# Design review of a minibinder against a Thermoflexus TOBE domain-containing protein

The target was a TOBE domain-containing protein from Thermoflexus sp., possibly a single domain of it, and the binder was a helical protein of 63 residues.

Target sequence: MDRGWRLRVIPLEIYRRPRNTFVATFIGSPPMNLLRCRFRSAEAVLVLEDGQIIAPGERREALRRAFRDGERLWLGVRPEHLALAEGPGPAHLAARVYAVEPLGVETLVTVQTDTDRISLRLSVDEPPVLREQVWVRIPVERALFFRESGELAL

Starting binder: SREEEEEELLRRIIRSAKMIIKNAEFVLESGNGELIDWMLFAVRVYSRILKDLVEALEKVRRQ

Modelled complex:
């Protein structure tokens, strides 16, 4: 086996595009957020377990090609790619703050919906978390989509 | 089981109905045109989801 990664350096391609949900949850600190959802092809939206919808923007046609109507899938987003938003929007999730851990140059925020717990890594330059109710912006262009089986599809 | 499937569908129906109410209430309170358009689109999506869930529940009950 190749041991060129002895210094705990993860190959960029494995980190950026983990081939399945197992690898996705194993790599990163905190690991990738995986949100179970269903695809609705006609409206081109993702429906999360708590019922909230995400519009996938420019990814909509790729999703229509990769997934059937009603198909279950995983939406994967890394904690460092998430941000807080000022209110609702096409790719925003309403959530409650569960925990805030200031860590110097970054703050680890854990938020919760009725069905999911989501980790965000915010830089110290971002506004402080002052409210229990927040909106999380999902950068759909950077998101990964895994089949229900766990294999990376997009 | 059938009972577990029916309960899951009912919970999803309830969630969809709550989202319709939430988005409609937000439209009544909002002054932002683009956000209103999104919220009305969301209401339409949730209404279609609700219809599909009710039909699925009816199908399960006939089994």
């Amino acid at each position: 086996m190749d041991r060129g990664w002895r210094l705990r350096v993860i190959p960029l391609e494995i980190y950026r595009r983990p081939r399945n949900t197992f690898v996705a949850t194993f790599i990163g600190s905190p690991p990738m957020n995986l949100l179970r959802c269903r695809f609705r092809s006609a409206e081109a939206v993702l429906v999360l377990e708590d019922g909230q919808i995400i519009a996938p923007g420019e990814r909509r046609e790729a999703l229509r090609r990769a997934f059937r109507d009603g198909e279950r899938l995983w939406l994967g987003v890394r904690p460092e790619h998430l941000a807080l938003a000022e209110g609702p929007g096409p790719a925003h999730l309403a959530a409650r703050v569960y925990a805030v851990e200031p860590l110097g140059v970054e703050t680890l925020v854990t938020v919760q919906t009725d069905t999911d717990r989501i980790s965000l890594r915010l830089s110290v330059d971002e506004p402080p978390v002052l409210r229990e109710q927040v909106w999380v912006r999902i950068p759909v262009e950077r998101a990964l989509f895994f089949r229900e089986s766990g294999e990376l599809a997009l | 089981s059938r009972e577990e499937e029916e309960e899951e569908l009912l919970r999803r129906i309830i969630r969809s109905a709550k989202m319709i109410i939430k988005n409609a209430e937000f439209v009544l309170e909002s002054g932002n045109g683009e956000l209103i358009d999104w919220m009305l689109f969301a209401v339409r999506v949730y209404s279609r989801i609700l219809k599909d869930l009710v039909e699925a529940l009816e199908k399960v009950r006939r089994q």

The site combined target strands carrying Arg40, Val45, Val47, Gly51, Gln52 and Ile53 with loops carrying Glu43, Asp50 and Pro88 to Pro90. All structures and outcomes here were computed, and none has been tested experimentally. Each variant was made from the running best and compared with it, and every mutation is in the binder.

1. E8D/K22E left predicted binding about the same. On helix 1, neither Glu8 nor Asp8 held a steady contact, and Glu22 gave up only Lys22's faint touch on target Ala94. Binder Arg12 also stopped packing on target Arg38, at no evident cost.

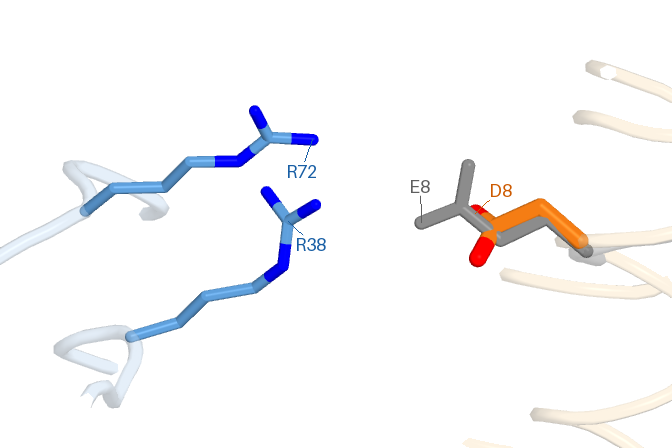
E8D is shown with target Arg38 and Arg72, with the old side chain gray, the new one orange and target residues blue, as in all close-ups. Each close-up shows one of several predicted models, with close polar atoms joined by dashes; only those that persist from model to model count as bonds in the text.

2. R15Y/F26V was a far poorer predicted binder. Tyr15 packed on target Glu49, Asp50, Asp114 and Thr115 but lacked Arg15's hydrogen bond to the Glu49 backbone. Val26, like Phe26, packed on target Pro88. An aromatic ring may suit that acidic patch poorly, though the two helix 1 mutations were not separated.

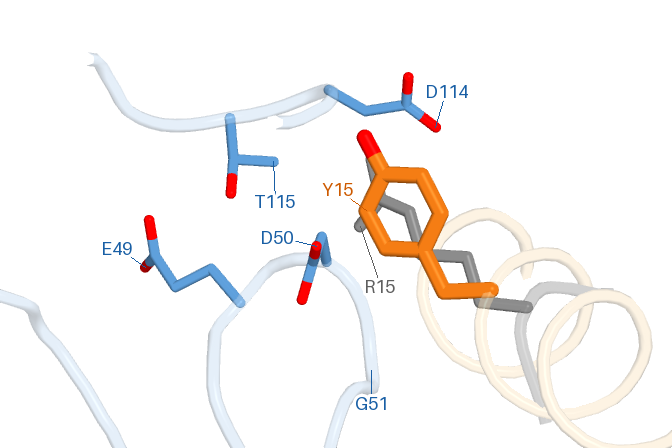
R15Y is shown with target Glu49, Asp50, Gly51, Asp114 and Thr115.

3. R12Q/R15T had an essentially neutral predicted effect. Gln12 left the like-charged target Arg38, Thr15 only grazed target Asp50 and Gly51, and binder Phe41 gained packing on target Glu43. Either Arg15's hydrogen bond was dispensable or relief of repulsion offset its loss.

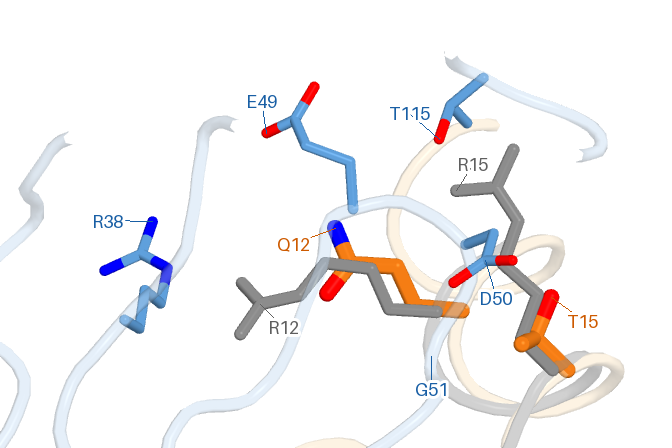
R12Q/R15T is shown with target Arg38, Glu49, Asp50, Gly51 and Thr115.

4. The predicted effect of R12Y was negative. Tyrosine removed the charge near target Arg38 but also the packing against it, and only brushed target Glu49. Glutamine had given up the same things in variant 3, so the contacts did not explain the decline.

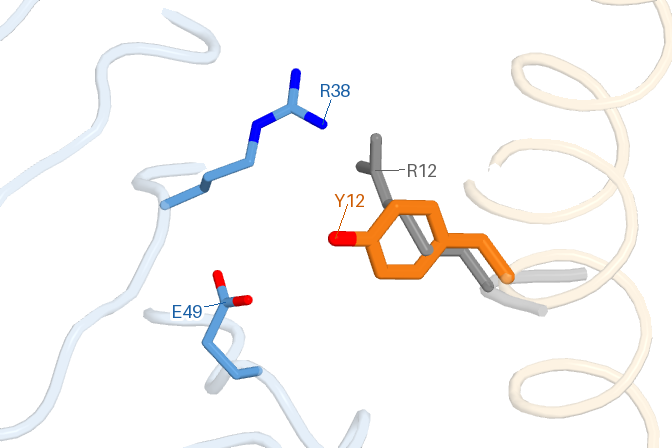
R12Y is shown with target Arg38 and Glu49.

5. D52E made little difference to predicted binding. The longer acid on helix 2 kept the salt bridge with target Arg40, suggesting that either length could serve. Binder Lys22 gained packing on target Trp135, while binder Arg12 and Arg48 lost theirs on target Arg38 and Glu43.

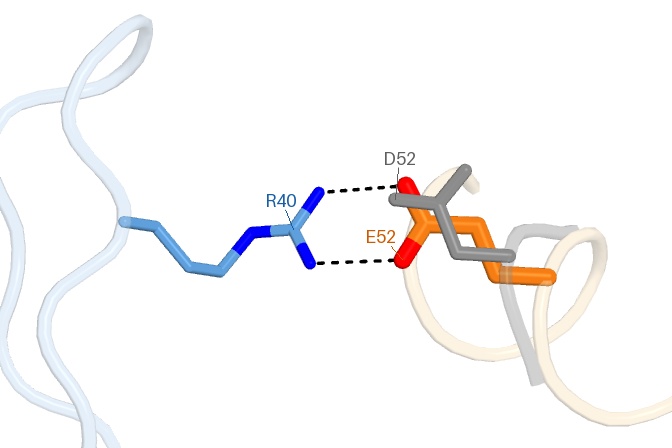
D52E is shown with target Arg40.

6. R12T/A42V had a strongly negative predicted effect. Neither new residue held a steady contact, although Ala42 had lightly touched target Ile53. Binder Trp38 lost its packing on that isoleucine, and binder Arg15 its bond to the target Glu49 backbone. Both new side chains are beta-branched and may have disturbed their helices.

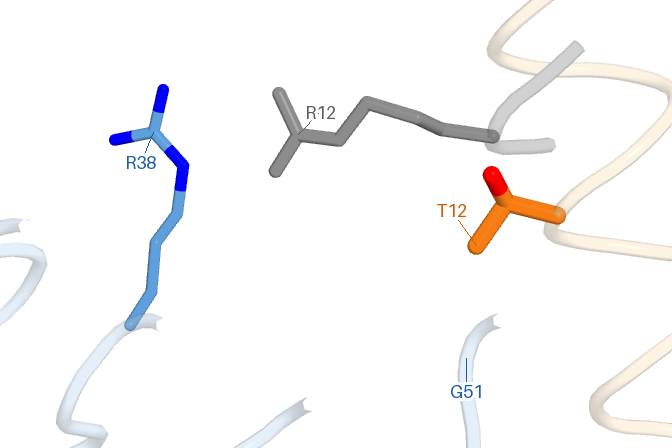
R12T is shown with target Arg38 and Gly51.

7. M19R/L28K was a better predicted binder and became the running best. On helix 1, Met19 had merely packed on target Gln52. Arg19 packed on target Gly51 and Gln52, formed a salt bridge with Asp50 and hydrogen-bonded to its backbone. Position 28 made no steady contact either way, so arginine's fit to the acidic loop was the likelier cause, though it was not isolated. Binder Arg12, Arg15 and Leu35 lost contacts with target Arg38, Glu49 and Pro88, respectively.

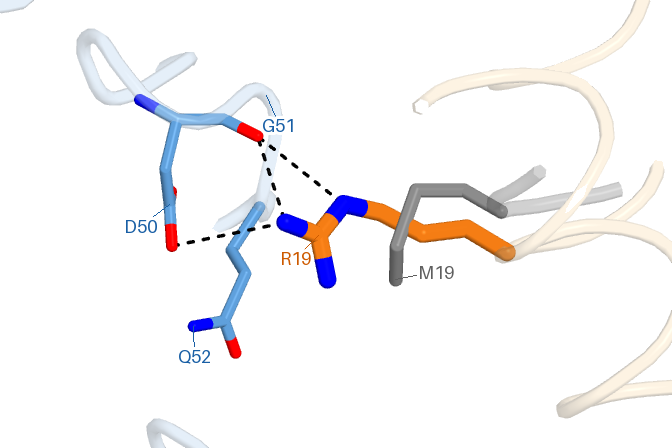
M19R is shown with target Asp50, Gly51 and Gln52.

8. For F26Y/R48S the predicted effect was positive, and both mutations were carried forward. Tyr26 packed on target Pro88 and Trp135, as Phe26 had in the running best. On helix 2, Ser48 replaced Arg48's salt bridge to target Glu43 with hydrogen bonds to both Glu43 and Arg40. A small hydroxyl may fit between these opposite charges better than another cation, but neither mutation was tried alone.

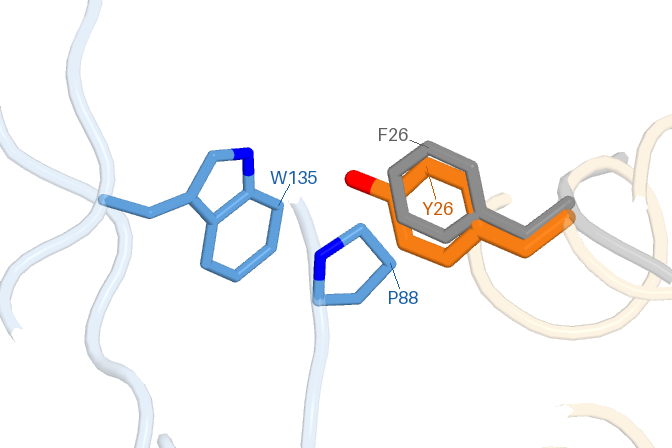
F26Y is shown with target Pro88 and Trp135.

9. R19M/D52A gave a much poorer predicted binder. Met19 lost the bonds to target Asp50 and scarcely reached Gln52, while Ala52 lost the salt bridge with target Arg40. Binder Arg15 and Tyr46 regained backbone hydrogen bonds to target Glu49 and Gly51, which apparently could not replace the charge pairing.

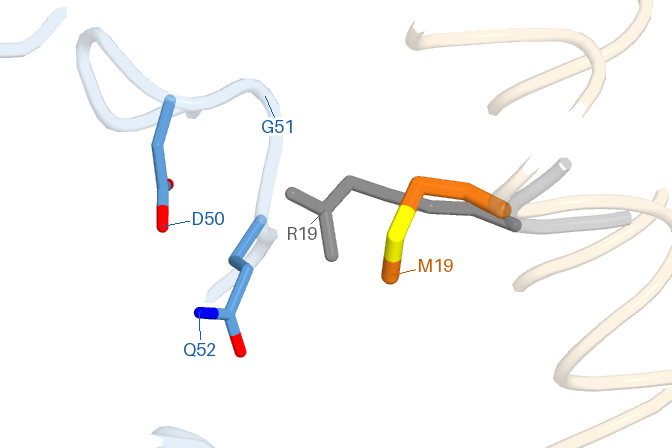
R19M is shown with target Asp50, Gly51 and Gln52.

10. N23Y/M39L was a poorer predicted binder. Asn23 had no steady contact, whereas Tyr23 hydrogen-bonded to target Gln52, and Leu39 lost Met39's light touch on target Pro88. Binder Arg15, Tyr26 and Leu35 gained contacts. However, binder Trp38 came off target Ile53 and Ala55, and binder Tyr46 lost its bond to the Ile53 backbone, suggesting that helix 2 sat less well.

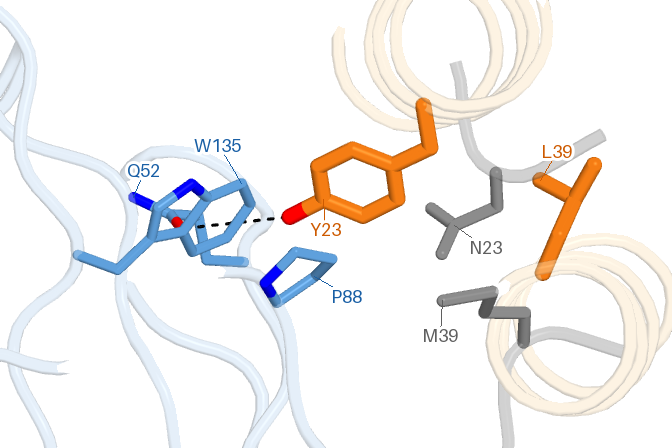
N23Y/M39L is shown with target Gln52, Pro88 and Trp135.

11. With W38E, the predicted effect was sharply negative. Trp38 on helix 2 had packed on target Ile53, Ala55, Gly89 and Pro90 and hydrogen-bonded to the Gly89 backbone. Glutamate only skimmed Gly89 and Pro90, probably being too small and too polar for this largely nonpolar surface.

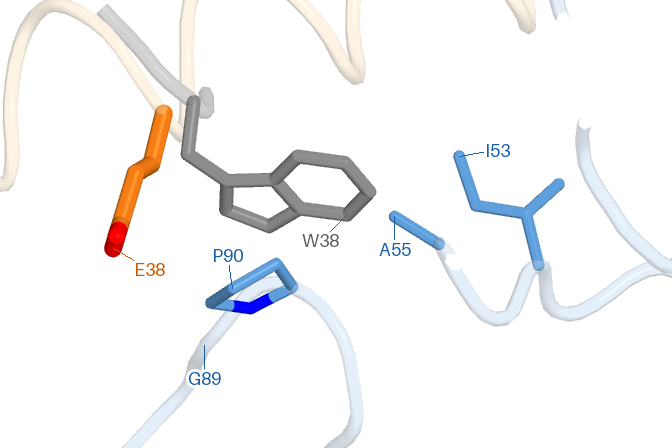
W38E is shown with target Ile53, Ala55, Gly89 and Pro90.

12. R19K/W38F was a far poorer predicted binder. Lys19 kept the packing on target Gly51 and Gln52 but made neither bond to Asp50. Phe38 covered target Gly89 and Pro90 but missed Ile53 and Ala55, and had no ring NH to donate to the backbone. Either loss could have been responsible, and binder Tyr46's renewed bond to target Gly51 did not compensate.

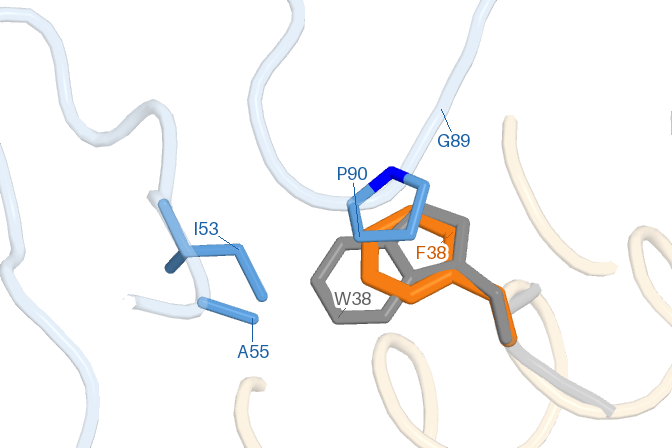
W38F is shown with target Ile53, Ala55, Gly89 and Pro90.

13. Y26N left the prediction roughly unchanged. Tyr26 had packed on target Pro88 and Trp135, whereas asparagine hardly reached Pro88. The ring thus seemed to contribute little, hinting that Ser48 had mattered more in variant 8.

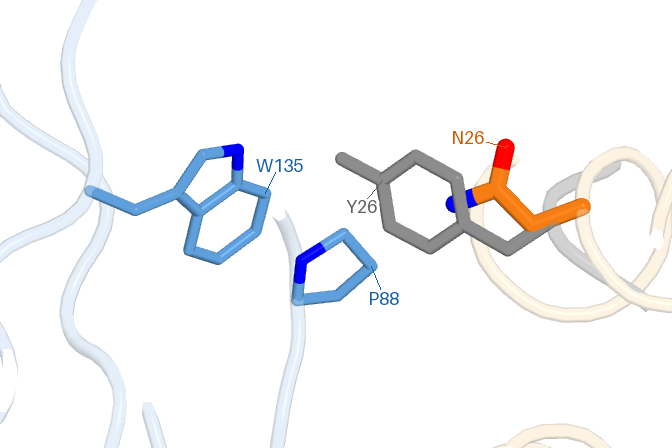
Y26N is shown with target Pro88 and Trp135.

14. V45I/Y46W had a large negative predicted effect. On helix 2, Ile45 kept valine's packing on target Glu43 and Ile53 and added target Val45, which binder Phe41 no longer touched. Trp46 still packed on target Ile53, but its backbone hydrogen bond went to Gly51 instead of Ile53. The extra bulk may have shifted the helix, despite regained contacts from binder Arg12, Arg15 and Leu35.

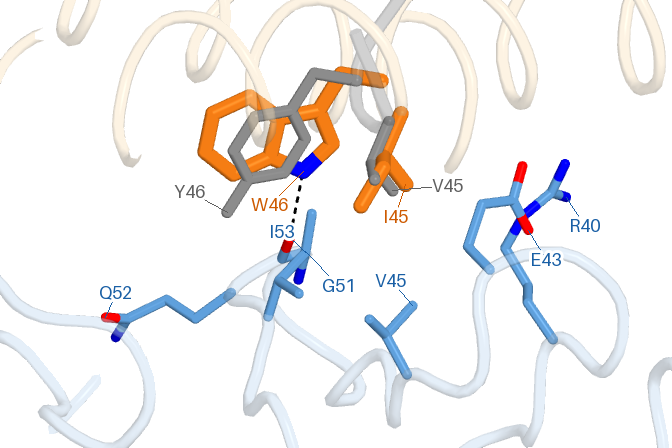
V45I/Y46W is shown with target Arg40, Glu43, Val45, Gly51, Gln52 and Ile53.

15. Y46Q was a poorer predicted binder. Glutamine hydrogen-bonded to the target Gly51 backbone but lost both the packing and the backbone bond at Ile53. Binder Ser48 also let go of target Arg40, while binder Arg15 and Leu35 regained contacts. Tyrosine's pairing of a ring with a hydroxyl appeared to suit this strand better.

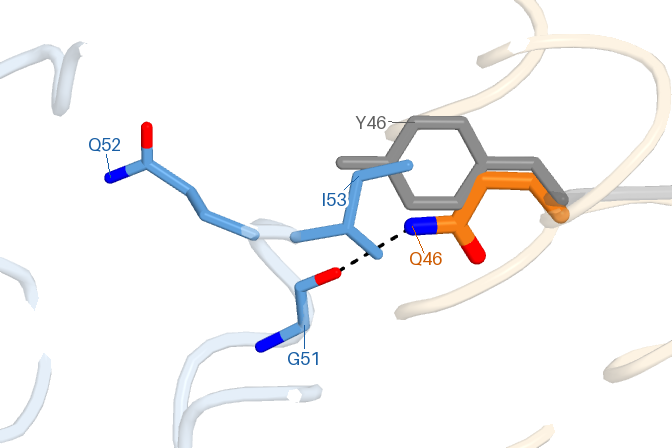
Y46Q is shown with target Gly51, Gln52 and Ile53.

16. N23Y alone had a positive predicted effect and became the running best. Where Asn23 on helix 1 had made no steady contact, tyrosine packed on target Pro88, a favorable kind of partner for an aromatic ring. Binder Tyr46 also gained packing on target Gln52. The decline in variant 10 therefore pointed to M39L, at least in combination with Tyr23.

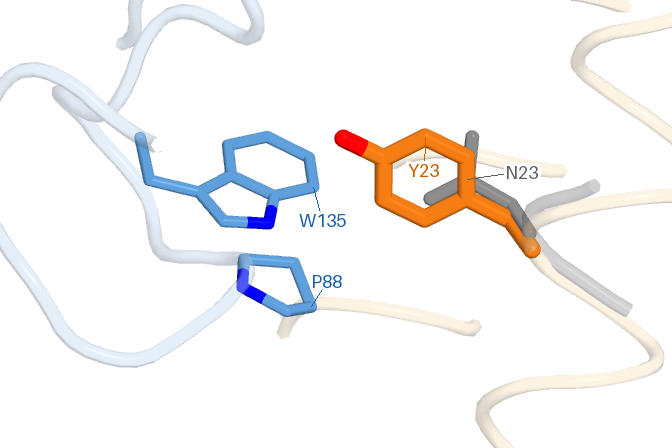
N23Y is shown with target Pro88 and Trp135.

17. R19K/Y46Q proved a much poorer predicted binder. Lys19 kept its packing and the backbone bond to target Asp50, but not the salt bridge. Gln46 packed on target Ile53 but left Gln52 and bonded to the Gly51 backbone instead of Ile53. Binder Tyr23 and Ser48 lost target Pro88 and Glu43, respectively. Y46Q had already been unfavorable alone, so lysine's share was uncertain.

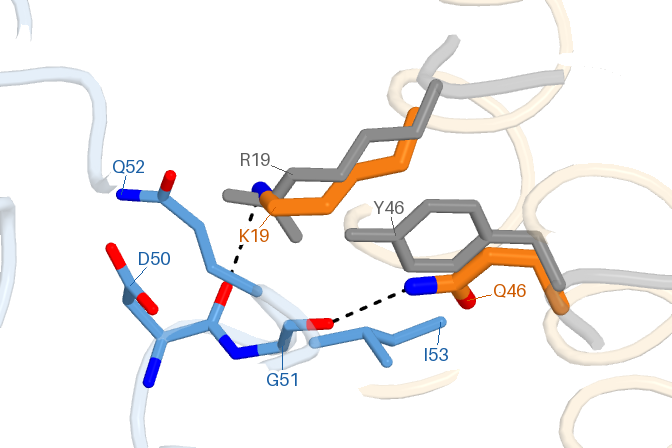
R19K/Y46Q is shown with target Asp50, Gly51, Gln52 and Ile53.

18. The predicted effect of Y26F/Y46M was strongly negative. Phe26 kept tyrosine's contacts, while Met46 packed on target Ile53 without the backbone bond or the Gln52 contact, making it the likelier cause. Binder Leu35 and Met39 gained packing on target Pro88 as binder Tyr23 lost it. Binder Arg15 lost its salt bridge with target Asp114, and binder Ser48 its bond to target Glu43.

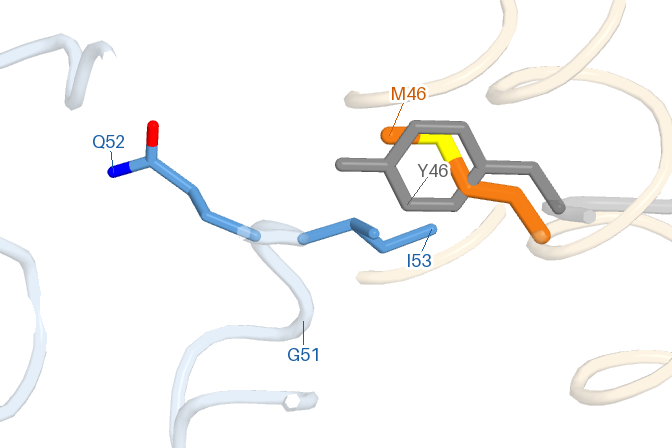
Y46M is shown with target Gly51, Gln52 and Ile53.

The overall best was variant 16, carrying M19R/N23Y/F26Y/L28K/R48S. It was a far better predicted binder than the starting design, and its interface was modelled with confidence.

Final binder: SREEEEEELLRRIIRSAKRIIKYAEYVKESGNGELIDWMLFAVRVYSSILKDLVEALEKVRRQ

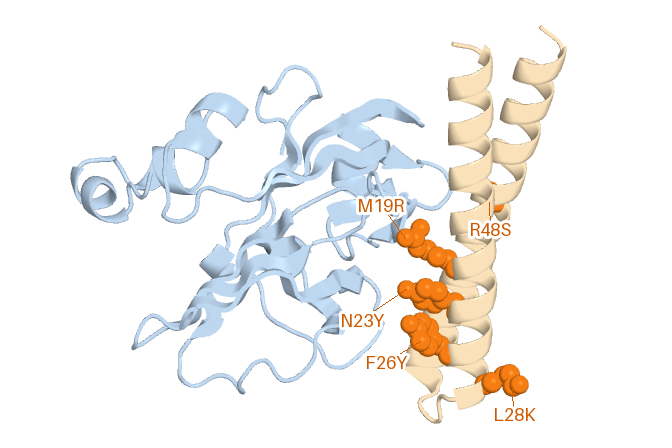
The whole final complex is shown with the target pale blue, the binder pale orange and the side chains that differ from the start as orange spheres.

On helix 2, the predictions favored tryptophan at binder position 38, spanning target Ile53 to Pro90, and tyrosine at 46, packing on Ile53 and bonding to its backbone. Binder Phe41, Val45 and Ile49 supplied further nonpolar packing along the target strands. Near target Arg40 and Glu43, the favored arrangement was serine at binder position 48 and either acid at 52.

On helix 1, the predictions favored arginine at 19 against target Asp50 and tyrosine at 23 against target Pro88, while position 26 did not require a ring. They disfavored W38E, Y46Q and R12Y individually, M39L alongside Tyr23, and every combination that replaced Arg19, Trp38 or Tyr46 or enlarged the side chain at 42 or 45.